The binder covers a patch of beta strands and a neighbouring loop on its target, a CUB domain-containing protein. It is a nanobody, presenting three variable loops, CDR1, CDR2 and CDR3, on a supporting framework. Nothing here was measured: every structure and every effect on binding is a prediction.

Target sequence: NRLFVVVAALLQVAYSVQLTGMYGDFTSPGFPNSYPINTKVVWNITVPDGYMIKIYFTHFNLEPSYLCEYDYVKIISEEQEQATFCGETSTDTEETPGEKAIHSNSNAMSVVFNSDYSNEKRFTGFRAFYTAE

Starting nanobody: EVQLQASGGGLVQPGGSLRLSCAASGILSSFNLMSWYRQAPGKQREVVATIRNDGSTQYQDSVEGRFTISRDMAKNTVYLQMNSLKPEDTAVYFCNAIRFTDSLGEYWGQGTQVTVSS

Predicted structure:
């Protein structure tokens, strides 16, 4: 029992990616296939001083959960959460990014992807594009 | 205005091959990435393969090793070489291009039918 708990805790995968271009794109791990479980990825976007960042999603398909508690994409700028997304379509408790741009409040933005221990319907994740503005 | 024209679909026996073409009215290097999508009856459209400006590619697992996305910059054309075709590959195939500068431009071609008869 203790060994199972310790092994489960050590199976989480977490890493970050640094992005410094004036524009770029990135996807969840495994895109266009199902994203892995128990995974956290942070994309840290930094553009030159004097610019801000806007980001768009051309694909968004994450397992829905109450208030995006488990699988999610969070947009953070200056330690302030700009948005949290999950699901396939927007509902009362889950929001998807749709076609709208999400804006940073500085020259830096962090995008946080998190998945929990299940992906039974094989959700495929996201594809995002950012540009300095 | 950007126009994408997909062609090359058809009827083929299982195990056969087809090559889809997507001719663009603009210069291919002006797009950040180009993709092939497919849609089977009653299903959602799905990404099959993507090629980026730097030449890197991504594939859906069900087609990796069988399909190859490529492009010819001189002809402004993106290709999808489809080998070892299976009945499950039957779908309408669409090409897609993304041009991303200060705003997102997404462009779609007309579909071309691929049918793999069992």
């Amino acid at each position: 029992n203790r060994l199972f708990v310790v092994v489960a805790a050590l199976l989480q995968v977490a890493y970050s990616v640094q992005l410094t271009g004036m524009y770029g794109d990135f996807t969840s791990p495994g895109f266009p296939n199902s994203y892995p479980i128990n995974t956290k990825v942070v994309w840290n976007i930094t553009v030159p001083d004097g610019y801000m960042i806007k980001i768009y999603f051309t694909h968004f398909n994450l397992e829905p959960s109450y208030l995006c508690e488990y699988d999610y994409v969070k947009i953070i700028s200056e330690e302030q959460e700009q948005a949290t997304f999950c699901g396939e379509t927007s509902t009362d408790t889950e929001e998807t990014p749709g076609e709208k741009a999400i804006h940073s409040n500085s020259n830096a933005m962090s995008v946080v992807f998190n998945s929990d221990y299940s992906n039974e319907k094989r959700f495929t994740g996201f594809r995002a594009f950012y540009t300095a503005e | 205005e950007v126009q994408l024209q997909a062609s090359g679909g058809g009827l083929v026996q299982p195990g056969g091959s087809l090559r889809l073409s997507c001719a663009a009215s603009g210069i291919l290097s002006s797009f950040n990435l180009m993709s092939w999508y497919r849609q089977a009856p009653g299903k959602q459209r799905e990404v099959v393969a993507t090629i980026r400006n730097d030449g890197s590619t991504q594939y859906q697992d069900s087609v990796e090793g069988r399909f190859t996305i490529s492009r010819d910059m001189a002809k402004n054309t993106v290709y999808l070489q489809m080998n070892s075709l299976k009945p499950e590959d039957t779908a309408v195939y669409f090409c897609n291009a993304i041009r991303f500068t200060d705003s997102l431009g997404e462009y779609w071609g007309q579909g071309t039918q691929v049918t793999v008869s069992s």

Residues are numbered sequentially along each chain, not by an antibody scheme. All mutations are in the binder, and each mutant is compared with the parent sequence, the best design up to that point.

## Mutant 1: CDR3

Q: Binder Ile98 rests on target Phe129, and binder Phe100 on target Tyr56, Phe129, Tyr130 and Thr131. With I98F + F100L, is the binder predicted to become less sticky?

A: Yes, much less, and the parent stays. No reliable binding pose emerges. A ring at 98 may crowd Phe129, though the two mutations cannot be judged separately here.

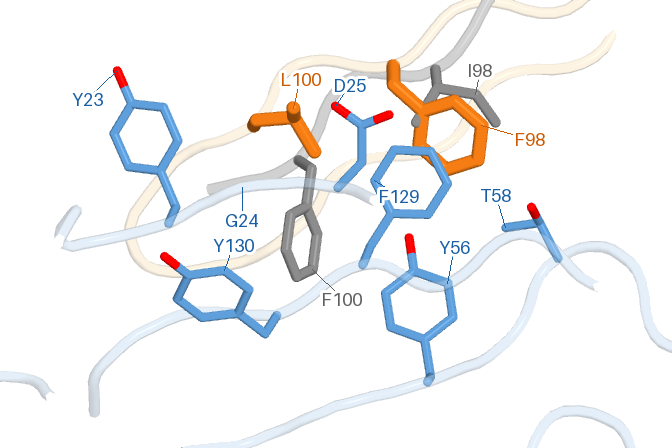
I98F + F100L near target Tyr56, Phe129 and Tyr130, with old side chains in gray, new ones in orange and target residues in blue. Throughout, dashed lines are the polar contacts of just the one model drawn; the discussion ignores those that don't recur across predictions.

## Mutant 2: CDR1 and CDR2

Q: Binder Asn32 grazes target Tyr23. Binder Arg52 forms a salt bridge with target Asp25 but lies near the like-charged target Arg127, while binder Gln58 hydrogen-bonds to the backbone of target Phe31. What is the predicted net effect of N32T + R52K + Q58E?

A: A net gain in predicted binding, and this mutant becomes the parent. Thr32 packs against target Phe129, Lys52 keeps both of arginine's charged neighbours, and Glu58 forms a salt bridge with Arg127. Giving that positive charge a partner plausibly helps, but the gain belongs to the set.

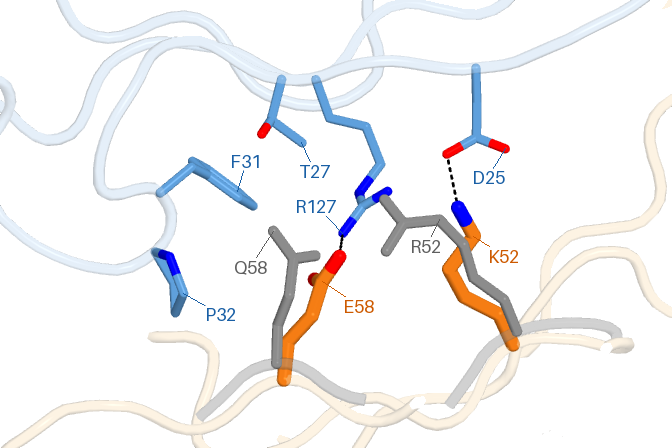
R52K + Q58E beside target Asp25, Phe31 and Arg127.

## Mutant 3: CDR2 and CDR3

Q: Binder Tyr59 now only brushes target Pro32 and Asn33, and binder Thr101 makes a backbone hydrogen bond with target Thr131. Judge Y59V + T101N: does predicted binding drop?

A: Yes, steeply, so the parent is kept. The model finds no convincing placement. Neither old side chain made much contact, so these residues may matter more for shaping the binder.

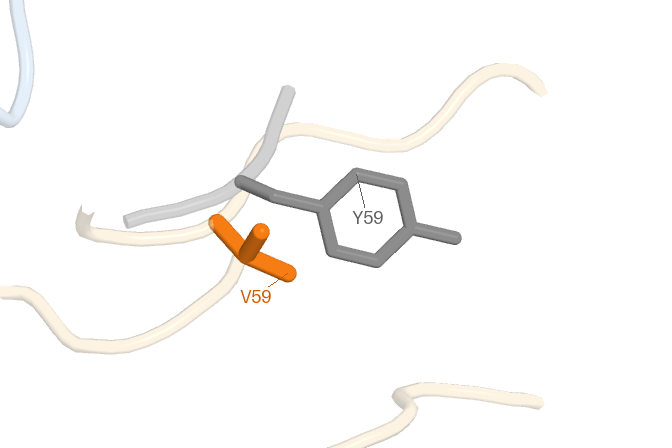
Y59V, with no target residue near enough to draw.

## Mutant 4: CDR1 and CDR2

Q: Binder Leu33 lies against target Arg127 and Phe129, binder Glu58 pairs with Arg127, and binder Tyr59 skims the target loop. What is the predicted outcome of L33E + E58M + Y59T?

A: A large reduction in predicted binding, with no dependable pose; the parent remains. Placing a charge against Phe129, removing a salt bridge and losing the ring at 59 could each contribute.

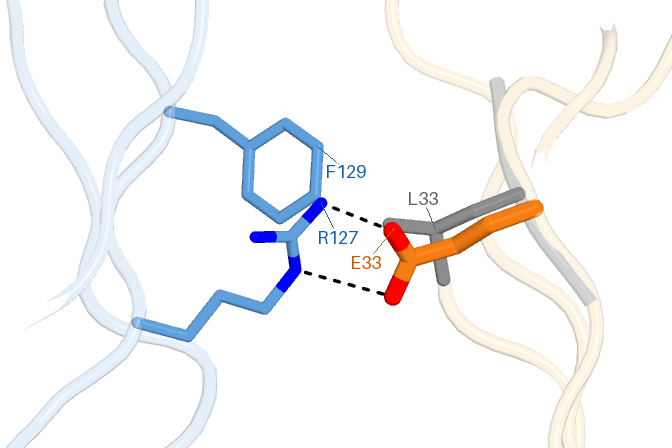
L33E beside target Arg127 and Phe129.

## Mutant 5: CDR1 and CDR2

Q: Binder Leu33 and Glu58 both meet target Arg127, and the leucine also touches target Phe129. Is L33I + E58Q expected to make the binder less sticky?

A: Yes, far less, and it is set aside. The docking becomes uncertain. The starting design docked with Gln58, so suspicion also falls on isoleucine, which branches closer to the backbone than leucine and may fit poorly.

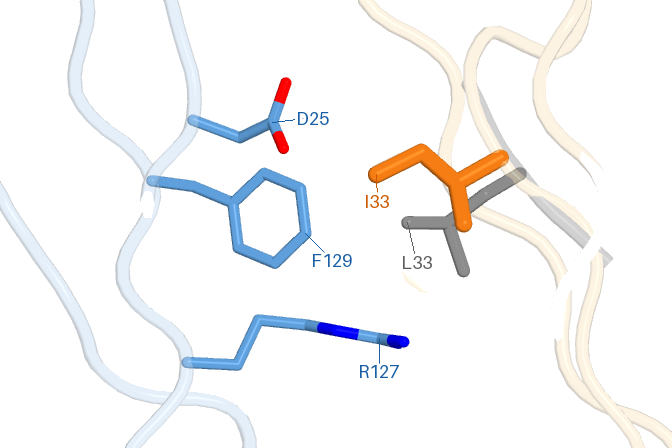
L33I near target Asp25, Arg127 and Phe129.

## Mutant 6: CDR2 and CDR3

Q: Binder Glu58 pairs with target Arg127. Binder Tyr59 lightly touches target Pro32 and Asn33, as binder Ser103 does target Lys54 and Tyr56. What net effect is predicted for E58Q + Y59Q + S103M?

A: A heavy net loss in computed binding, leaving the parent in place. No trustworthy complex forms. The acid at 58 and the ring at 59 again disappear together, so their roles remain entangled, along with that of Met103.

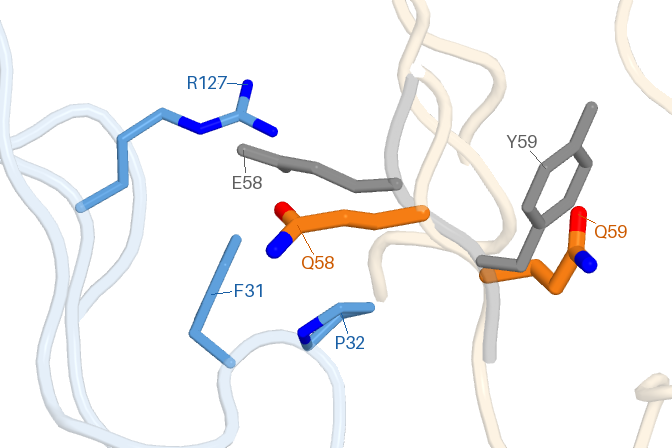
E58Q + Y59Q near target Phe31, Pro32 and Arg127.

## Mutant 7: CDR3

Q: Binder Phe100 sits on target Tyr56, Phe129, Tyr130 and Thr131. Judge F100Y: does modelled binding drop?

A: Yes, it drops, and phenylalanine stays. Tyr100 keeps Phe129 and Thr131 and reaches target Tyr23, but no longer packs on Tyr56 or Tyr130. The added hydroxyl probably suits this largely nonpolar patch poorly and shifts the ring.

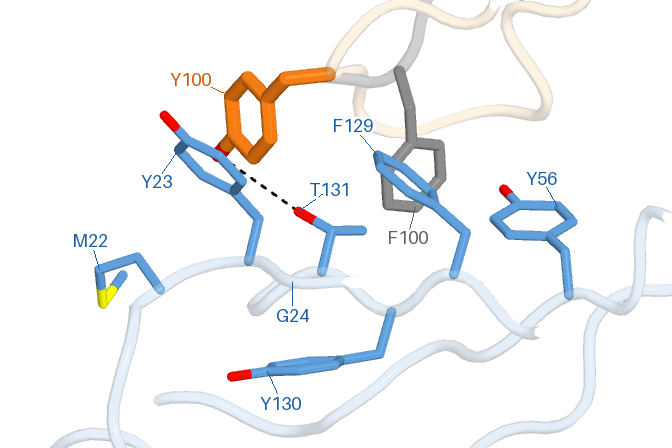
F100Y among target Tyr23, Tyr56, Phe129, Tyr130 and Thr131.

## Mutant 8: CDR1 and CDR3

Q: Binder Leu33 covers target Arg127 and Phe129, while binder Thr101 bonds through its backbone to target Thr131. What is the computed outcome of L33P + T101V?

A: A severe reduction in predicted binding, so neither mutation is kept. The binder has no well-defined pose. Proline may distort the backbone and cannot reach as far as leucine, while valine removes a hydroxyl that might support CDR3.

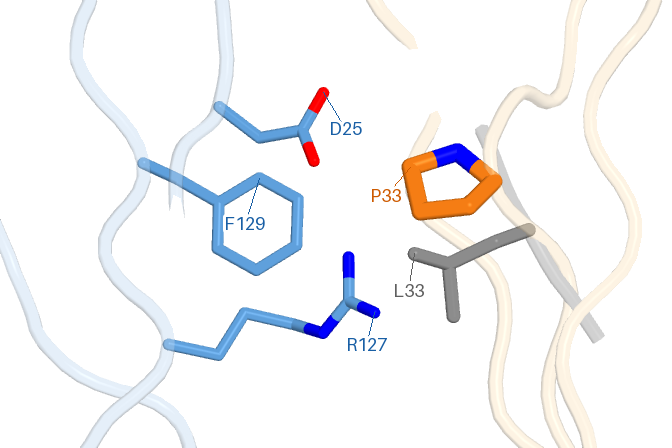
L33P near target Asp25, Arg127 and Phe129.

## Mutant 9: CDR2

Q: Binder Tyr59 makes only glancing contact with target Pro32 and Asn33. With Y59F, is the binder predicted to become less sticky?

A: No, it is predicted to become stickier, and Y59F joins the parent sequence. Phe59 makes a backbone hydrogen bond to Asn33, as Tyr59 did in the starting design. Since the side chain does not make this bond, the benefit is probably indirect, perhaps a better seating of the binder's strand.

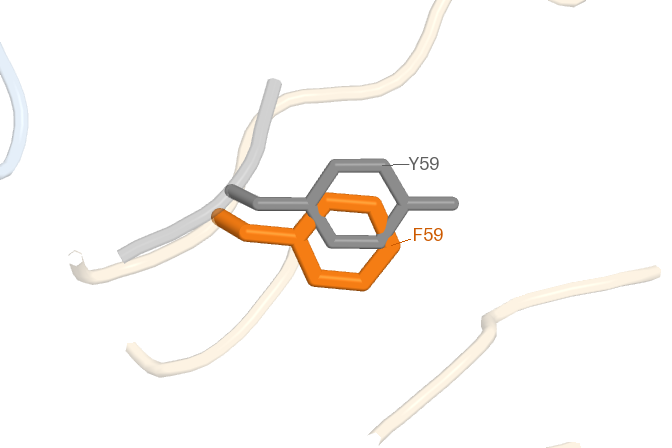
Y59F, with no target residue within drawing distance.

## Mutant 10: CDR3

Q: Binder Phe100 contacts target Tyr56, Phe129, Tyr130 and Thr131. What is the expected net effect of F100K?

A: A large net loss in predicted binding; the parent stands. The mutant cannot be placed with confidence. Lysine likely pays a high price for shedding water from its charged tip on a mostly aromatic surface.

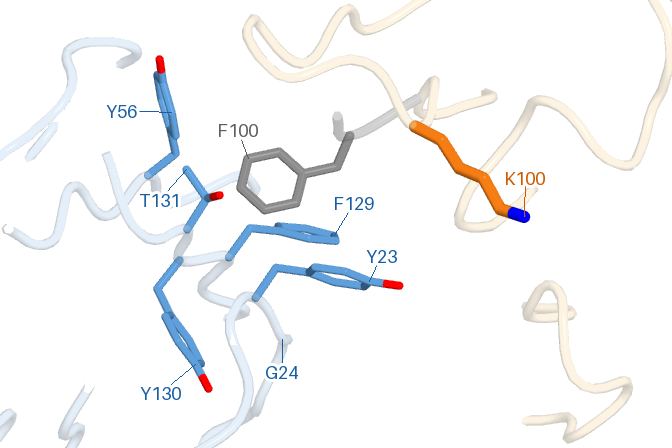
F100K overlaid on the parent's pose, near target Tyr56, Phe129, Tyr130 and Thr131.

## Mutant 11: CDR3

Q: Binder Phe100 occupies that same aromatic patch, and binder Asp102 makes a backbone hydrogen bond with target Lys54. Judge F100L + D102Q: does predicted binding drop?

A: No, it climbs, and both mutations enter the parent. Leu100 packs on target Phe129 and Thr131, and Gln102 keeps the backbone bond. The contacts shrink, so they do not explain the gain, and neither mutation can claim it alone. Leucine is evidently acceptable at 100 here, which points toward I98F as the problem in mutant 1.

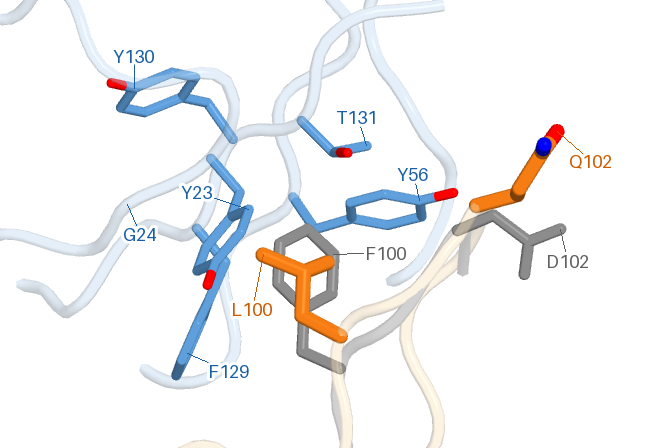
F100L + D102Q near target Tyr56, Phe129, Tyr130 and Thr131.

## Mutant 12: CDR2 and CDR3

Q: Binder Phe59 makes a backbone hydrogen bond to target Asn33, and binder Ile98 leans on target Phe129. What is the modelled outcome of F59W + I98L?

A: A sharp reduction in predicted binding, and the parent is retained. Trp59 keeps the backbone bond. Leu98 touches Phe129 and also target Thr58, with which binder Leu104 loses contact. Leucine may be displacing its neighbour, or tryptophan may be too bulky; such modest contact changes hardly account for the size of the loss.

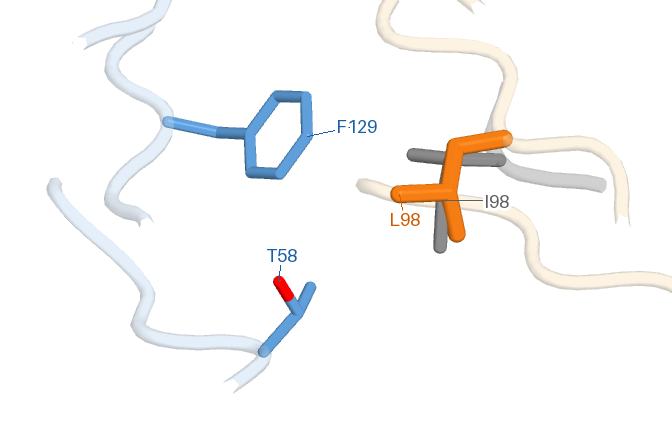
I98L beside target Thr58 and Phe129.

## Mutant 13: CDR2 and CDR3

Q: Binder Lys52 pairs with target Asp25 close to target Arg127, and binder Leu100 rests on target Phe129 and Thr131. Does K52I + L100D leave the binder less sticky in the model?

A: Yes, far less sticky, and the mutant is dropped. No credible pose remains. Isoleucine cannot form the salt bridge, and aspartate brings charge to the patch that disfavored lysine, so either could be responsible.

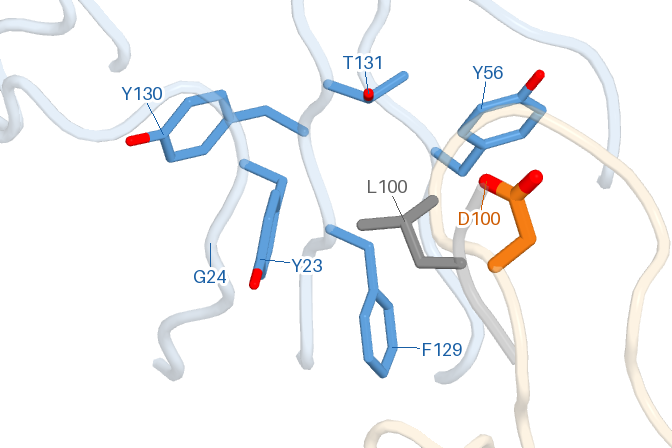
L100D overlaid on the parent's pose, near target Tyr56, Phe129 and Thr131.

## Mutant 14: CDR3

Q: Binder Gln102 hydrogen-bonds through its backbone to target Lys54. What net effect is computed for Q102S?

A: Essentially no net effect on predicted binding, so Gln102 stays. Ser102 makes the same bond. Aspartate, glutamine and serine all support it, suggesting that the backbone does the work here.

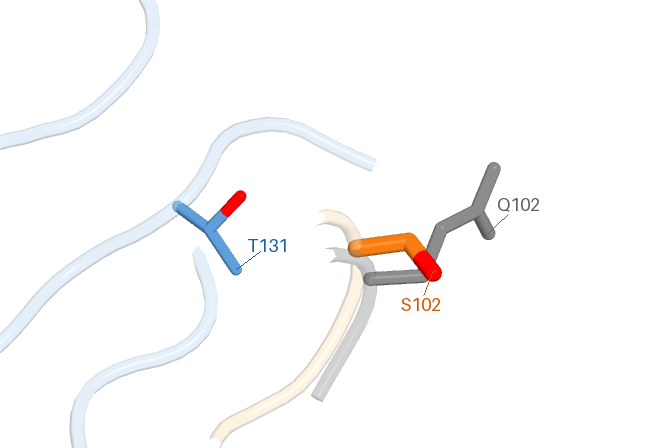
Q102S near target Thr131.

## Mutant 15: All three loops

Q: Binder Leu33 packs against target Arg127 and Phe129, binder Thr50 just reaches Arg127, and binder Ile98 touches Phe129. Judge L33I + T50Y + I98L: is binding expected to drop?

A: Yes, it is predicted to fall a long way, and the parent is unchanged. The binder adopts a different pose. Ile33 meets target Val13 and Tyr15; Tyr50 packs on target Leu11 and Val13 and hydrogen-bonds to the backbone of target Ala14; Leu98 hardly engages. These new contacts probably reflect a spoiled fit at the original site.

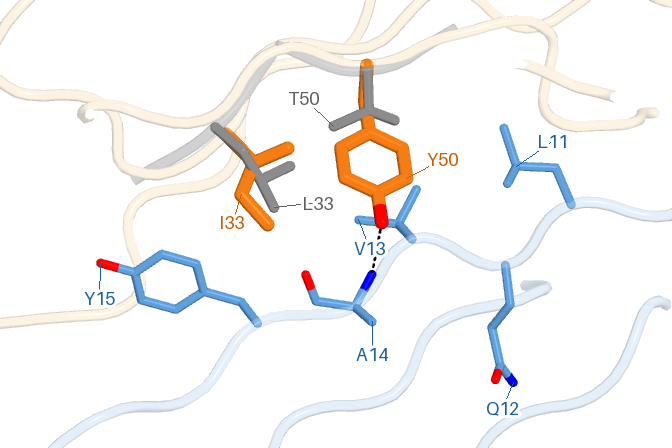
L33I + T50Y near target Leu11, Val13, Ala14 and Tyr15, with the parent overlaid on the mutant's pose.

## Mutant 16: CDR1

Q: Binder Thr32 packs against target Phe129. What is the predicted outcome of T32N, which restores the starting residue?

A: No meaningful shift in predicted binding; Thr32 is kept. Asn32 merely grazes target Tyr23, while binder Leu100 picks up target Tyr130. Threonine's contact seems dispensable, suggesting that mutant 2 owed its gain mainly to R52K, Q58E or both.

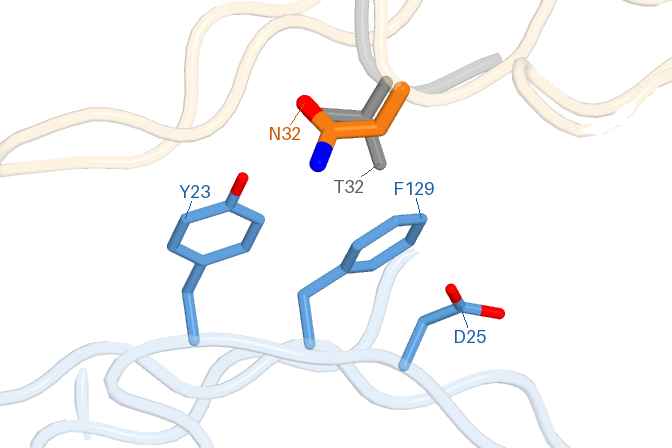
T32N near target Tyr23, Asp25 and Phe129.

## Mutant 17: All three loops

Q: Binder Thr32 and Ile98 both touch target Phe129, and binder Glu58 pairs with target Arg127. Is the binder predicted to become less sticky with T32V + E58P + I98L?

A: Yes, much less, so the parent holds. No pose is well supported. Proline removes the salt bridge and may disturb the binder's strand, and I98L has accompanied large losses before, but no single mutation can be blamed.

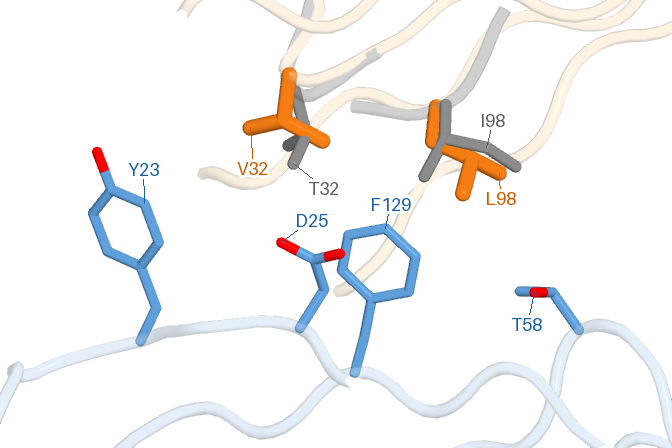
T32V + I98L near target Tyr23, Thr58 and Phe129.

## Mutant 18: CDR3

Q: Binder Leu100 contacts target Phe129 and Thr131, and binder Leu104 lies across target Tyr56, Thr58 and Phe129. What net effect is expected from L100Y + L104W?

A: A major net loss in predicted binding, and the parent remains. The model settles on no reliable complex. Tyrosine was already unfavorable at 100, and tryptophan may overfill the space at 104.

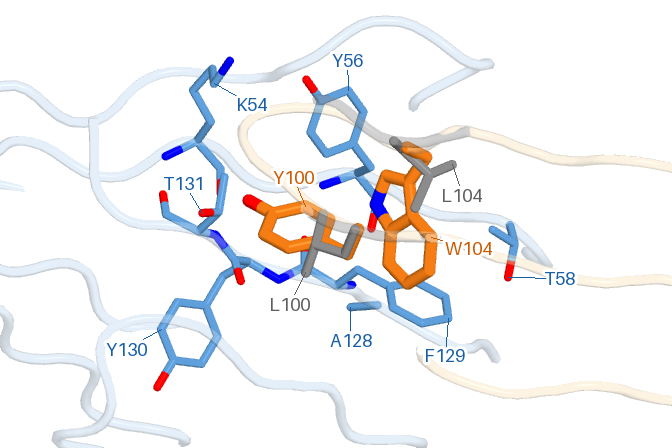
L100Y + L104W overlaid on the parent's pose, near target Tyr56, Thr58, Phe129 and Thr131.

## The best design

The best design is mutant 11, carrying N32T + R52K + Q58E + Y59F + F100L + D102Q. It is predicted to bind far better than the starting nanobody, with a confidently modelled interface.

Final sequence: EVQLQASGGGLVQPGGSLRLSCAASGILSSFTLMSWYRQAPGKQREVVATIKNDGSTEFQDSVEGRFTISRDMAKNTVYLQMNSLKPEDTAVYFCNAIRLTQSLGEYWGQGTQVTVSS

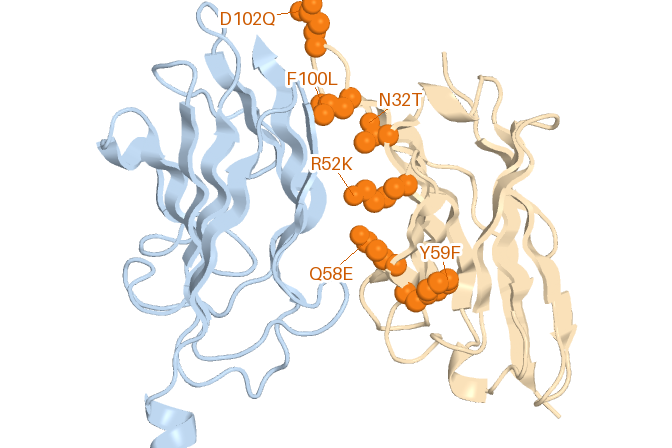
The whole final complex, with the target in pale blue, the binder in pale orange and side chains that differ from the start as orange spheres.

## What this target wants

The predictions favor nonpolar packing around target Phe129, supplied by binder Leu33, Ile98, Leu100 and Leu104. Shape appears to matter: every replacement at 33, 98 or 104 accompanied a large predicted loss, even swaps between leucine and isoleucine, though always alongside other mutations. Position 100 accepts leucine or phenylalanine, while tyrosine and charged residues fare worse.

Beside this core, the models favor complementary charges, with binder Lys52 facing target Asp25 and binder Glu58 facing target Arg127. Neither was tested alone.

At the edges, binder Phe59, Thr101 and Gln102 make backbone hydrogen bonds to target Asn33, Thr131 and Lys54, respectively. Phenylalanine is the preferred residue at 59, threonine is the cautious choice at 101, and 102 tolerates serine, just as 32 tolerates asparagine. The binder framework also takes part, though it was never varied: Tyr37 meets target His59, Val47 meets target Pro32, and Asp61 meets target Asn33.

Overall, the predictions argue against charge on the aromatic patch, extra bulk or altered branching around Phe129, proline at these contact positions, and giving up either salt bridge.